Engineer: What surface does the binder cover on this target, a cupin domain from Peptoniphilaceae? The binder is a nanobody, and both chains are numbered sequentially, with no antibody scheme.

Target: MKYSVKDTSAKAHNIYESDNQVVTHLNLKAGESIPSHNSDMSVVVVIYEGEIIFTEENKDYTIKAGDIITLKPNLSHSLKALEDSKLMVIKSDLK

Starting nanobody: QVQLVESGGGLVQPGRSLRLSCAASGYIIILDRAAWYRQAPGKQRELVASIGPLGKTKYADSVKGRFTISRDNGKNTVYLQMNSLKPEDTAVYYCNVSGKTYWGQGTQVTVSS

Here is the predicted structure of the unmutated complex.
Amino acid sequence: MKYSVKDTSAKAHNIYESDNQVVTHLNLKAGESIPSHNSDMSVVVVIYEGEIIFTEENKDYTIKAGDIITLKPNLSHSLKALEDSKLMVIKSDLK
Amino acid sequence: QVQLVESGGGLVQPGRSLRLSCAASGYIIILDRAAWYRQAPGKQRELVASIGPLGKTKYADSVKGRFTISRDNGKNTVYLQMNSLKPEDTAVYYCNVSGKTYWGQGTQVTVSS
């Protein structure tokens, strides 16, 4: 089944949901941040436009199109957009 | 800065309903688990309800069947629908996101004749 990003004014919206997985699209403007937080699910971040600083507890990663970040559950992380950026956040319950 | 603002509390008679809202700013509510806690005078803060990223819910036994947690992703808001209210539900209700990291200021719910 194909799912597509819908053009919305929302900073975030879910484009796919199942019993064990959710895919959220993030639309961040330059200078916007997502503050430090953690998730009880496994996370994959896929950036496809722009450039962000991704911070995992004590290390920064600058990522752009072609890069991904993976996070085990319960690791604290934050994001800061260096320019207008679009990302997919895949959360999975991997028991 | 993360801000969670609760509203919808008040004084109501037993058996009535209230709907609490928690509007978030500086945080994206759908990215993680959101929850409602409550604290009655002289008691510890207790979990009332939570909703995870997959939409799965959990409820305290004392509210199961009467309370419903939900969220509106477009409004970045979490709700608690409280039906069949009892005097025992009297407490300050707190919105929480990201485990126990971010909290609102609380909204008072008083159920009394």

Analyst: It covers a patch of strands and adjoining loops, where the target's nonpolar Ala12, Val22, Ile34 and Met41 lie among His37, Asn38 and the charged Asp40, Lys91 and Asp93. All structures and binding verdicts here are computed, not measured. Each mutant carries swaps in the binder and is compared with the template, the best design so far.

Engineer: What does Leu31Gln do in CDR1?

Analyst: Leu31 rests against target Thr24 and Ile34, and its backbone hydrogen-bonds to Lys91. The swap is predicted to destabilize the complex. No reliable pose emerges, but a polar amide probably suits this partly nonpolar spot poorly.

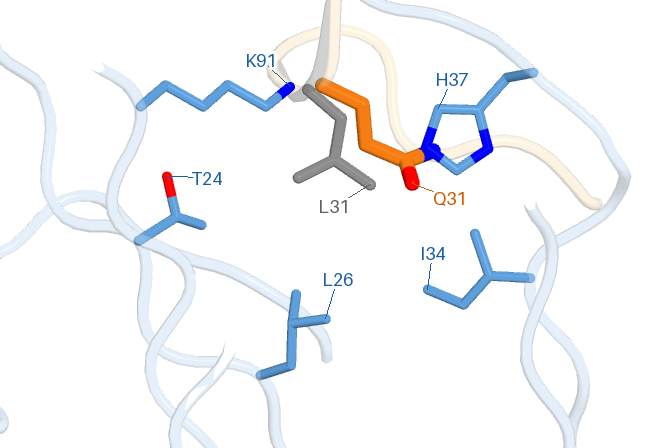
Leu31Gln, with the old side chain gray, the new one orange, and target Thr24, Ile34 and Lys91 blue. Only one of the repeated predictions is pictured each time, with dashes for its possible hydrogen bonds; the text goes by what most predictions agree on, which may be fewer bonds.

Engineer: And Leu31Ile with Ser98Thr?

Analyst: Besides that leucine, this changes CDR3's Ser98, which hydrogen-bonds to the backbone of target Asn38. The pair is expected to hurt, and the binder's placement becomes uncertain. Both new side chains branch near the backbone, so either might fit badly.

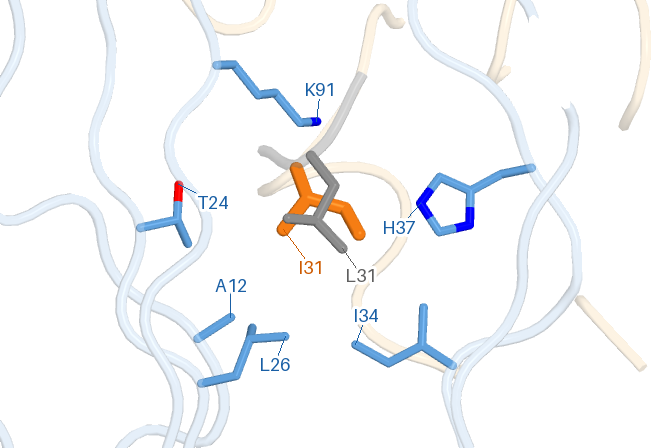
Leu31Ile beside target Thr24, Leu26 and Ile34.

Engineer: How about Leu31Phe with Leu54Gly?

Analyst: The second leucine, in CDR2, lies against target Met41 and the stretch from Asp19 to Val22. Together the swaps are predicted to destabilize the complex. Without a dependable pose, added bulk at 31 and lost packing at 54 both remain possible causes.

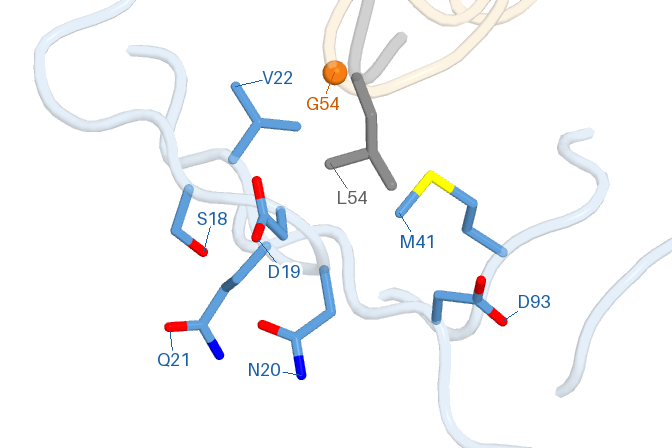
Leu54Gly, laid onto the earlier design's pose, near target Asp19, Val22 and Met41.

Engineer: What happens with Ile28Met and Gly99Asn?

Analyst: Ile28 in CDR1 contacts target Lys11, Ala12 and Ile34, while Gly99 in CDR3 has no steady partner. This mutant is expected to help and becomes the template. Met28 keeps those contacts, and Asn99 hydrogen-bonds to target Asn38. The binder's Ile30 also gains contact with target Asn14, and its Leu31 with target His37. A more flexible side chain at 28 or the new bond could be responsible.

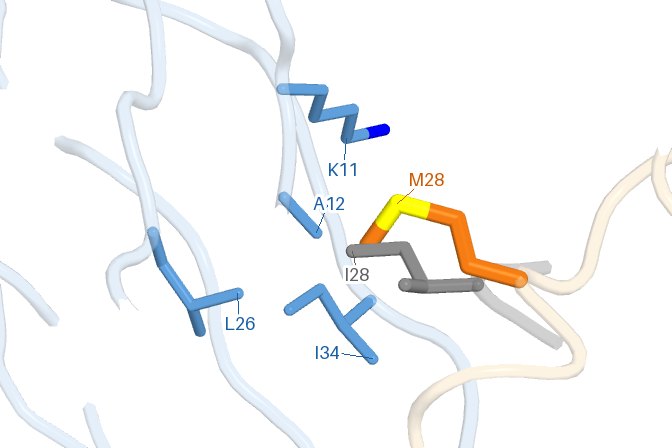
Ile28Met beside target Lys11, Ala12 and Ile34.

Engineer: What about Asp32Val with Tyr102Gln?

Analyst: Asp32 in CDR1 only grazes target His37, Asn38, Ser39 and Lys91. Tyr102 in CDR3 leans on target Ser36 and bonds to its backbone. The combination is predicted to destabilize the complex greatly, leaving no trustworthy structure to explain why.

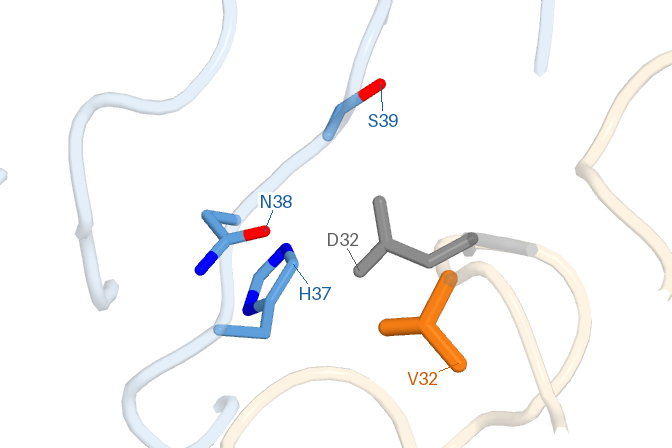
Asp32Val near target His37, Asn38 and Ser39.

Engineer: And Asp32Val alone?

Analyst: Replacing just that loosely engaged aspartate is expected to hurt, though less, which suggests that Tyr102Gln adds damage in the pair. Val32 presses on target His37, while binder Leu31 and Ser98 lose their packing there. That disturbance may outweigh the contacts CDR1 gains with target Pro35 and Thr24.

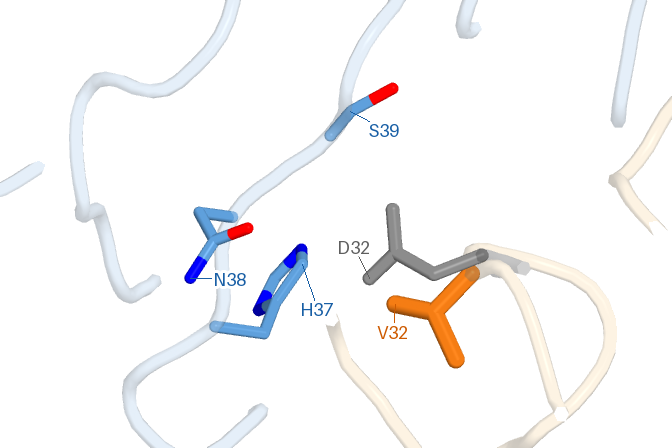
Asp32Val as a single swap, with target His37, Asn38 and Ser39.

Engineer: How do Tyr27Arg and Thr101Lys fare?

Analyst: Tyr27 in CDR1 sits against target His37, and Thr101 in CDR3 hydrogen-bonds to target Asn38. These swaps are expected to hurt badly. The binder cannot be placed with confidence, perhaps because long cationic side chains are poor substitutes for an aromatic ring or a short hydroxyl group.

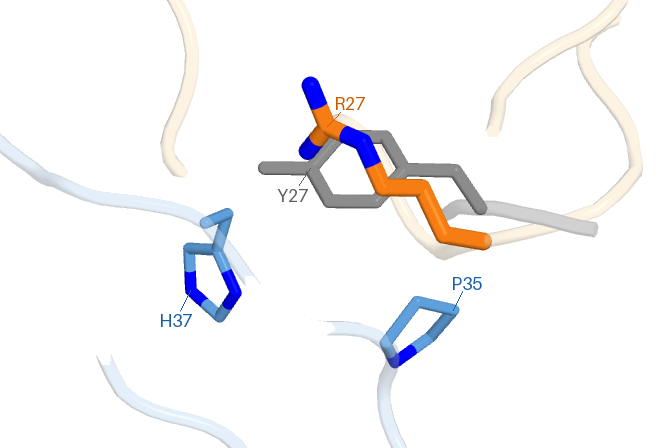
Tyr27Arg beside target Pro35 and His37.

Engineer: What does Leu54Lys do?

Analyst: It replaces the leucine covering target Asp19 through Val22 and Met41, and is predicted to destabilize the complex. Lys54 merely brushes target Glu17, Ser18 and Asp19. Binder Leu31 and Pro53 also lose their packing on target His37 and Lys91, respectively. Despite the nearby acids, this site seems to prefer nonpolar packing to a positive charge.

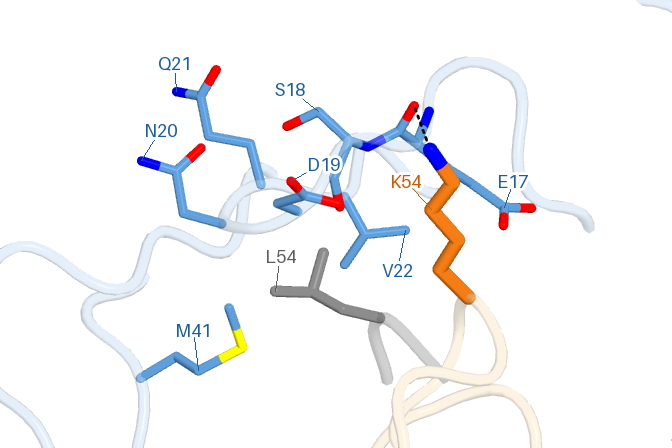
Leu54Lys among target Glu17, Asp19, Val22 and Met41.

Engineer: And Leu31Ala with Asp32Ser?

Analyst: In this template, Leu31 contacts target His37 and bonds through its backbone to Lys91, while Asp32 makes only glancing contacts. A large destabilization is predicted, with no reliable pose. Alanine may leave a gap where leucine sits, though the two swaps are not separated here.

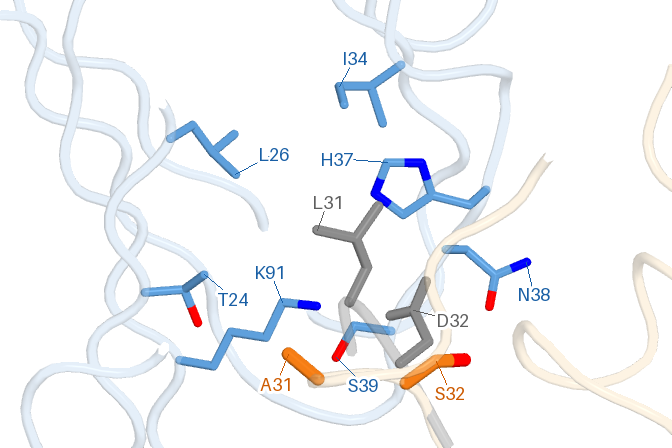
Leu31Ala and Asp32Ser near target Ile34, His37 and Lys91.

Engineer: What comes of Tyr27Arg with Leu54Arg?

Analyst: They remove the ring on target His37 and the leucine over target Val22 and Met41. The mutant is expected to hurt severely. Its contacts are uncertain, but putting charge into two packing sites is a plausible cause.

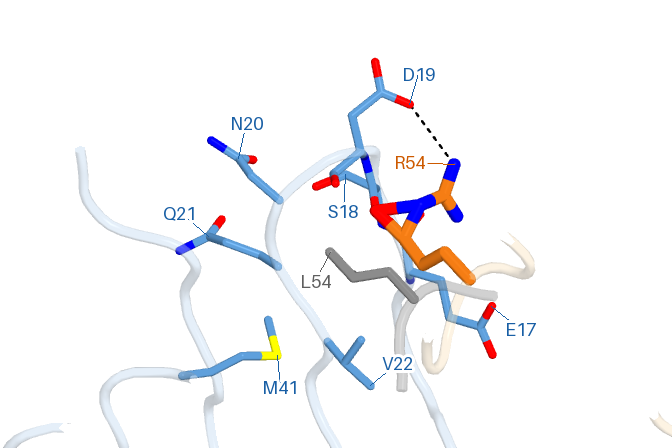
Leu54Arg near target Asp19, Val22 and Met41.

Engineer: How about Arg33Gly with Leu54Tyr?

Analyst: Arg33 in CDR1 forms a salt bridge with target Asp40, and Leu54 covers the patch just described. The pair is predicted to destabilize the complex. Gly33 has no steady contact, and binder Pro53 leaves target Lys91. Tyr54 touches target Asp19, Asn20 and Met41 and bonds to the Asp19 backbone, but misses Gln21 and Val22. The gains, including a salt bridge from binder Asp32 to target Lys91, apparently fall short of the losses.

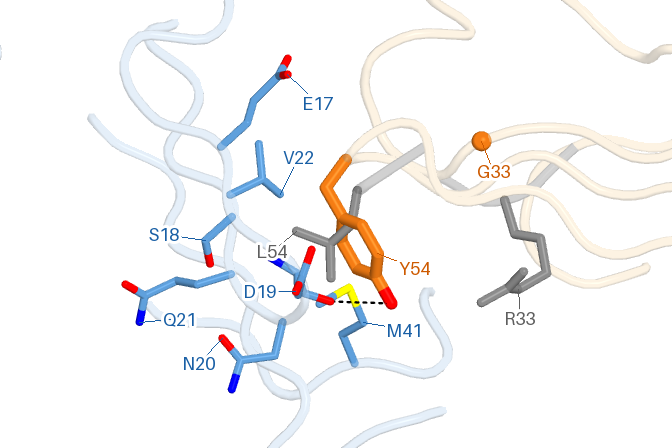
Leu54Tyr and Arg33Gly, with target Asp19, Asn20 and Met41.

Engineer: What about Asp32Gln?

Analyst: The aspartate skims target His37 through Ser39 and Lys91, and this swap is expected to hurt. Gln32 packs against target His37 and hydrogen-bonds to it, but binder Leu31 and Ser98 lose their packing there, and Met28 loses target Ala12. As with valine, the new contact seems to come at its neighbors' expense.

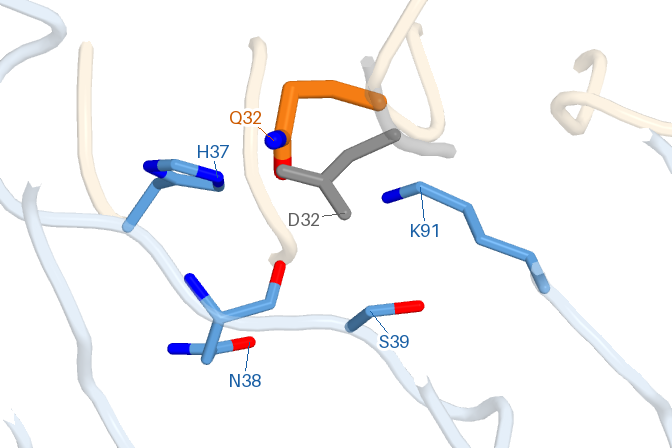
Asp32Gln beside target His37, Asn38, Ser39 and Lys91.

Engineer: And Asp32Ser with Leu54Ile?

Analyst: These replace the same lightly touching aspartate and the leucine over target Asp19 through Val22 and Met41. They are predicted to stabilize the complex, so both enter the template. Ser32 just grazes target Asn38, Ile54 keeps most of leucine's contacts, and binder Ile30 gains target Thr24. Serine may leave its neighbors room while isoleucine preserves nonpolar packing, but neither can be credited alone.

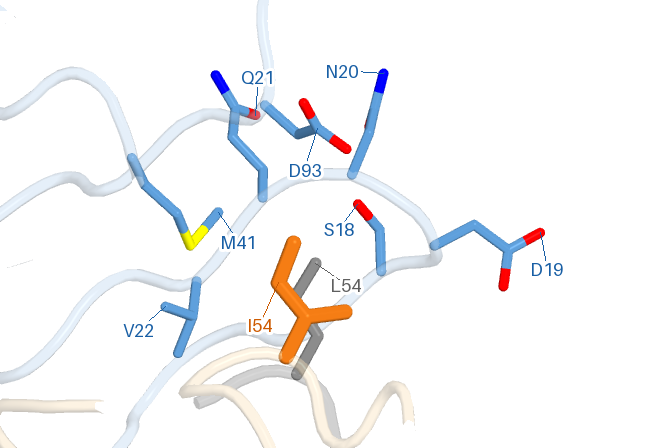
Leu54Ile among target Asp19, Asn20, Gln21 and Met41.

Engineer: What does Lys56Arg do in CDR2?

Analyst: Lys56 hydrogen-bonds to the backbone of target Asp19. Predicted stability is about unchanged, and the template keeps lysine. Arg56 retains the bond and adds a salt bridge to target Asp93, so the contacts alone don't explain the lack of gain.

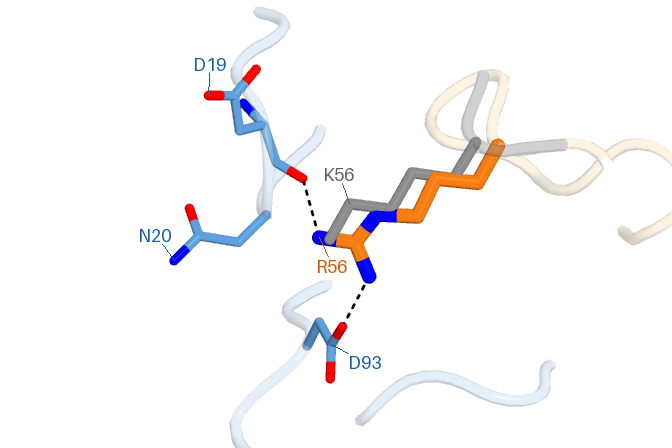
Lys56Arg near target Asp19, Asn20 and Asp93.

Engineer: How does Pro53Glu fare?

Analyst: Pro53 in CDR2 rests on target Met41 and Lys91. The swap is expected to help, and this mutant becomes the template. Glu53 keeps both contacts, forms a salt bridge with Lys91 and hydrogen-bonds to target Ser39. Those additions probably outweigh the like charge of nearby target Asp40 and some lost CDR1 packing on target Thr24 and Ile34.

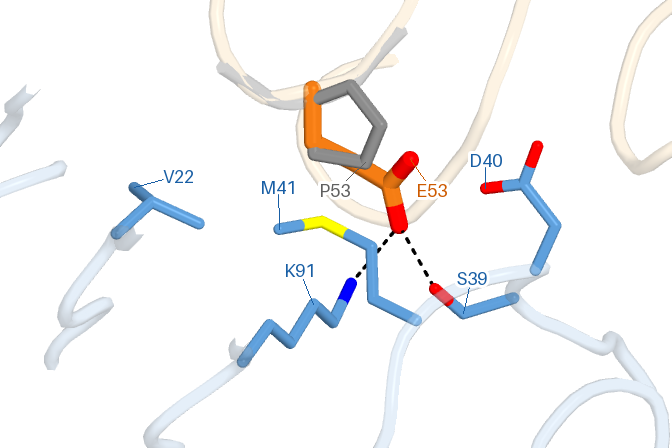
Pro53Glu beside target Ser39, Asp40, Met41 and Lys91.

Engineer: What about Met28Trp with Ser32Arg?

Analyst: Met28 lies against target Lys11, Ala12 and Ile34, while Ser32 hardly reaches target Asn38 and Lys91. The pair is predicted to destabilize the complex sharply. No dependable pose results, and either larger side chain might crowd CDR1.

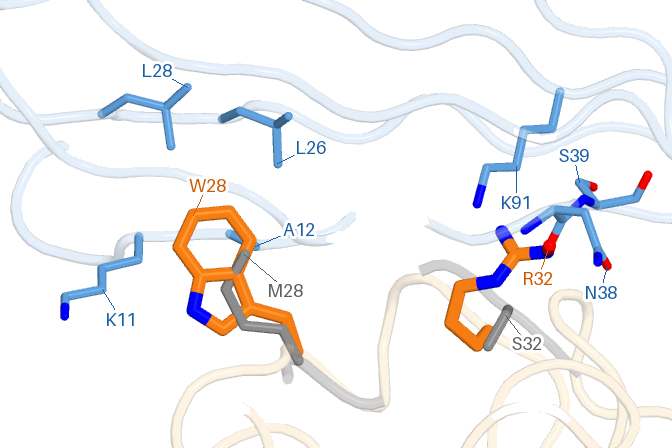
Met28Trp and Ser32Arg near target Lys11, Ala12, Asn38 and Lys91.

Engineer: And Arg33Lys with Tyr102Arg?

Analyst: Arg33 pairs with target Asp40, and Tyr102 both packs against and bonds to target Ser36. This mutant is expected to hurt. The salt bridge and that hydrogen bond survive, but the packing on Ser36 goes, and binder Ser98 and Thr101 each lose a bond to target Asn38. CDR3 may be loosening, even as CDR1 gains contacts with target Pro35 and Ile34.

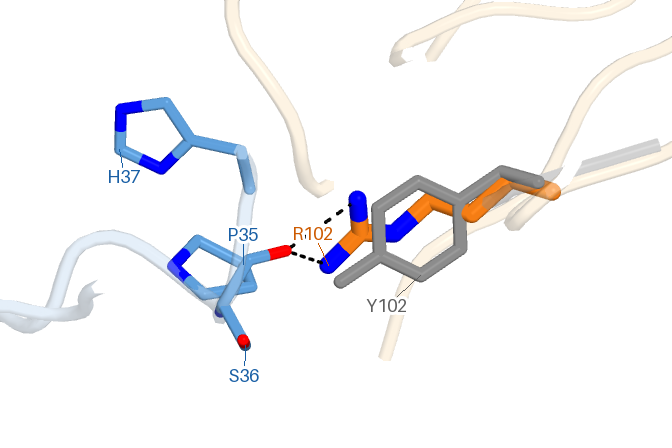
Tyr102Arg beside target Pro35, Ser36 and His37.

Engineer: What happens with Ser32Gln and Ile54Asp?

Analyst: Ser32 has little contact, whereas Ile54 covers target Asn20, Gln21, Val22 and Met41. The swaps are expected to hurt greatly, and the pose is unresolved. Aspartate would trade nonpolar packing for a charge near target Asp19, and glutamine may again disturb its neighbors.

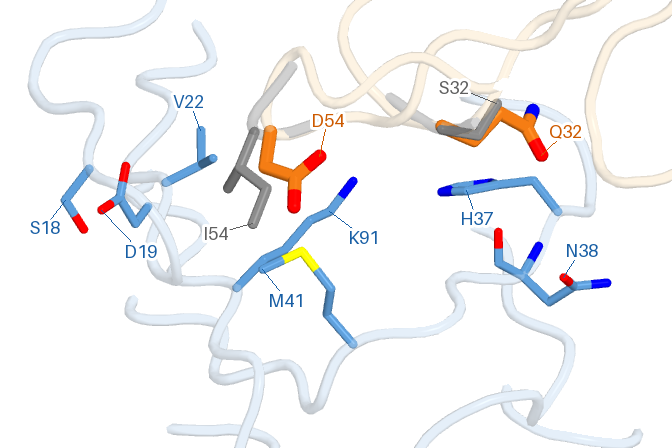
Ile54Asp and Ser32Gln with target Asp19, Val22, His37 and Met41.

Engineer: How about Leu31Ile with Ser98Lys?

Analyst: Both original residues touch target His37, with Leu31 also bonding to target Lys91 and Ser98 to target Asn38. The mutant is predicted to destabilize the complex strongly. There is no credible pose to inspect, but altered branching or a long lysine might disrupt the fit around His37.

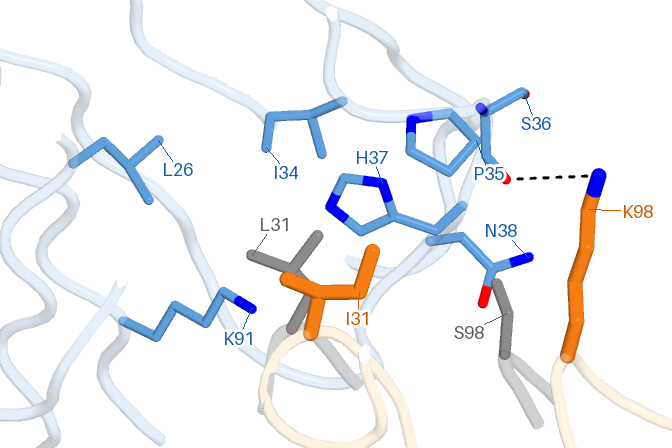
Leu31Ile and Ser98Lys near target His37, Asn38 and Lys91.

Engineer: Which design comes out best overall?

Analyst: The template carrying Ile28Met, Asp32Ser, Pro53Glu, Leu54Ile and Gly99Asn. It is predicted to form a far more stable complex than the starting nanobody, with a confidently modelled interface.

Its sequence: QVQLVESGGGLVQPGRSLRLSCAASGYMIILSRAAWYRQAPGKQRELVASIGEIGKTKYADSVKGRFTISRDNGKNTVYLQMNSLKPEDTAVYYCNVSNKTYWGQGTQVTVSS

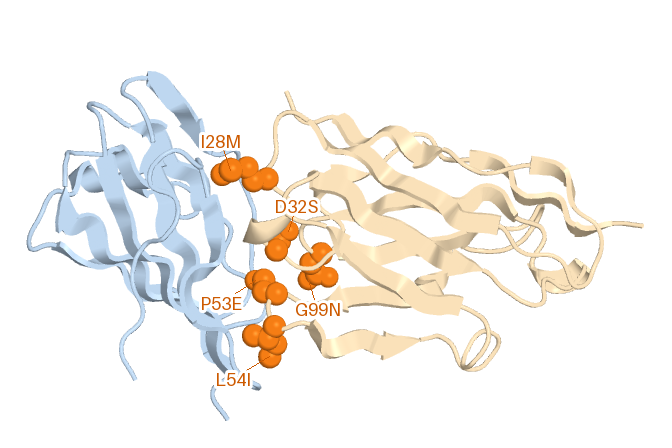
The whole final complex, with the target pale blue, the binder pale orange, and side chains that differ from the start as orange spheres.

Engineer: So what does this target want from a binder?

Analyst: The predictions favor well-fitted nonpolar side chains, with charges placed where they have partners. In CDR1, that means Met28 against target Lys11, Ala12 and Ile34, Ile30 along target Ala12 through Asn14, and Tyr27 and Leu31 on target His37. Arg33 pairs with target Asp40, and a small, unobtrusive residue such as serine appears to suit position 32.

In CDR2, they favor glutamate at 53 facing target Lys91, a branched aliphatic residue at 54 over target Val22 and Met41, and either lysine or arginine at 56 near target Asp93. In CDR3, they favor keeping the small, polar Ser98 and Thr101 bonded to target Asn38, and the aromatic Tyr102 on target Ser36.

They argue against charge at 54 and against side chains at 32 that intrude on target His37. Every mutant replacing Leu31 is also expected to hurt. Arginine at 27, tryptophan at 28 and replacements at 33, 98, 101 or 102 look unfavorable too, although that evidence comes only from paired swaps.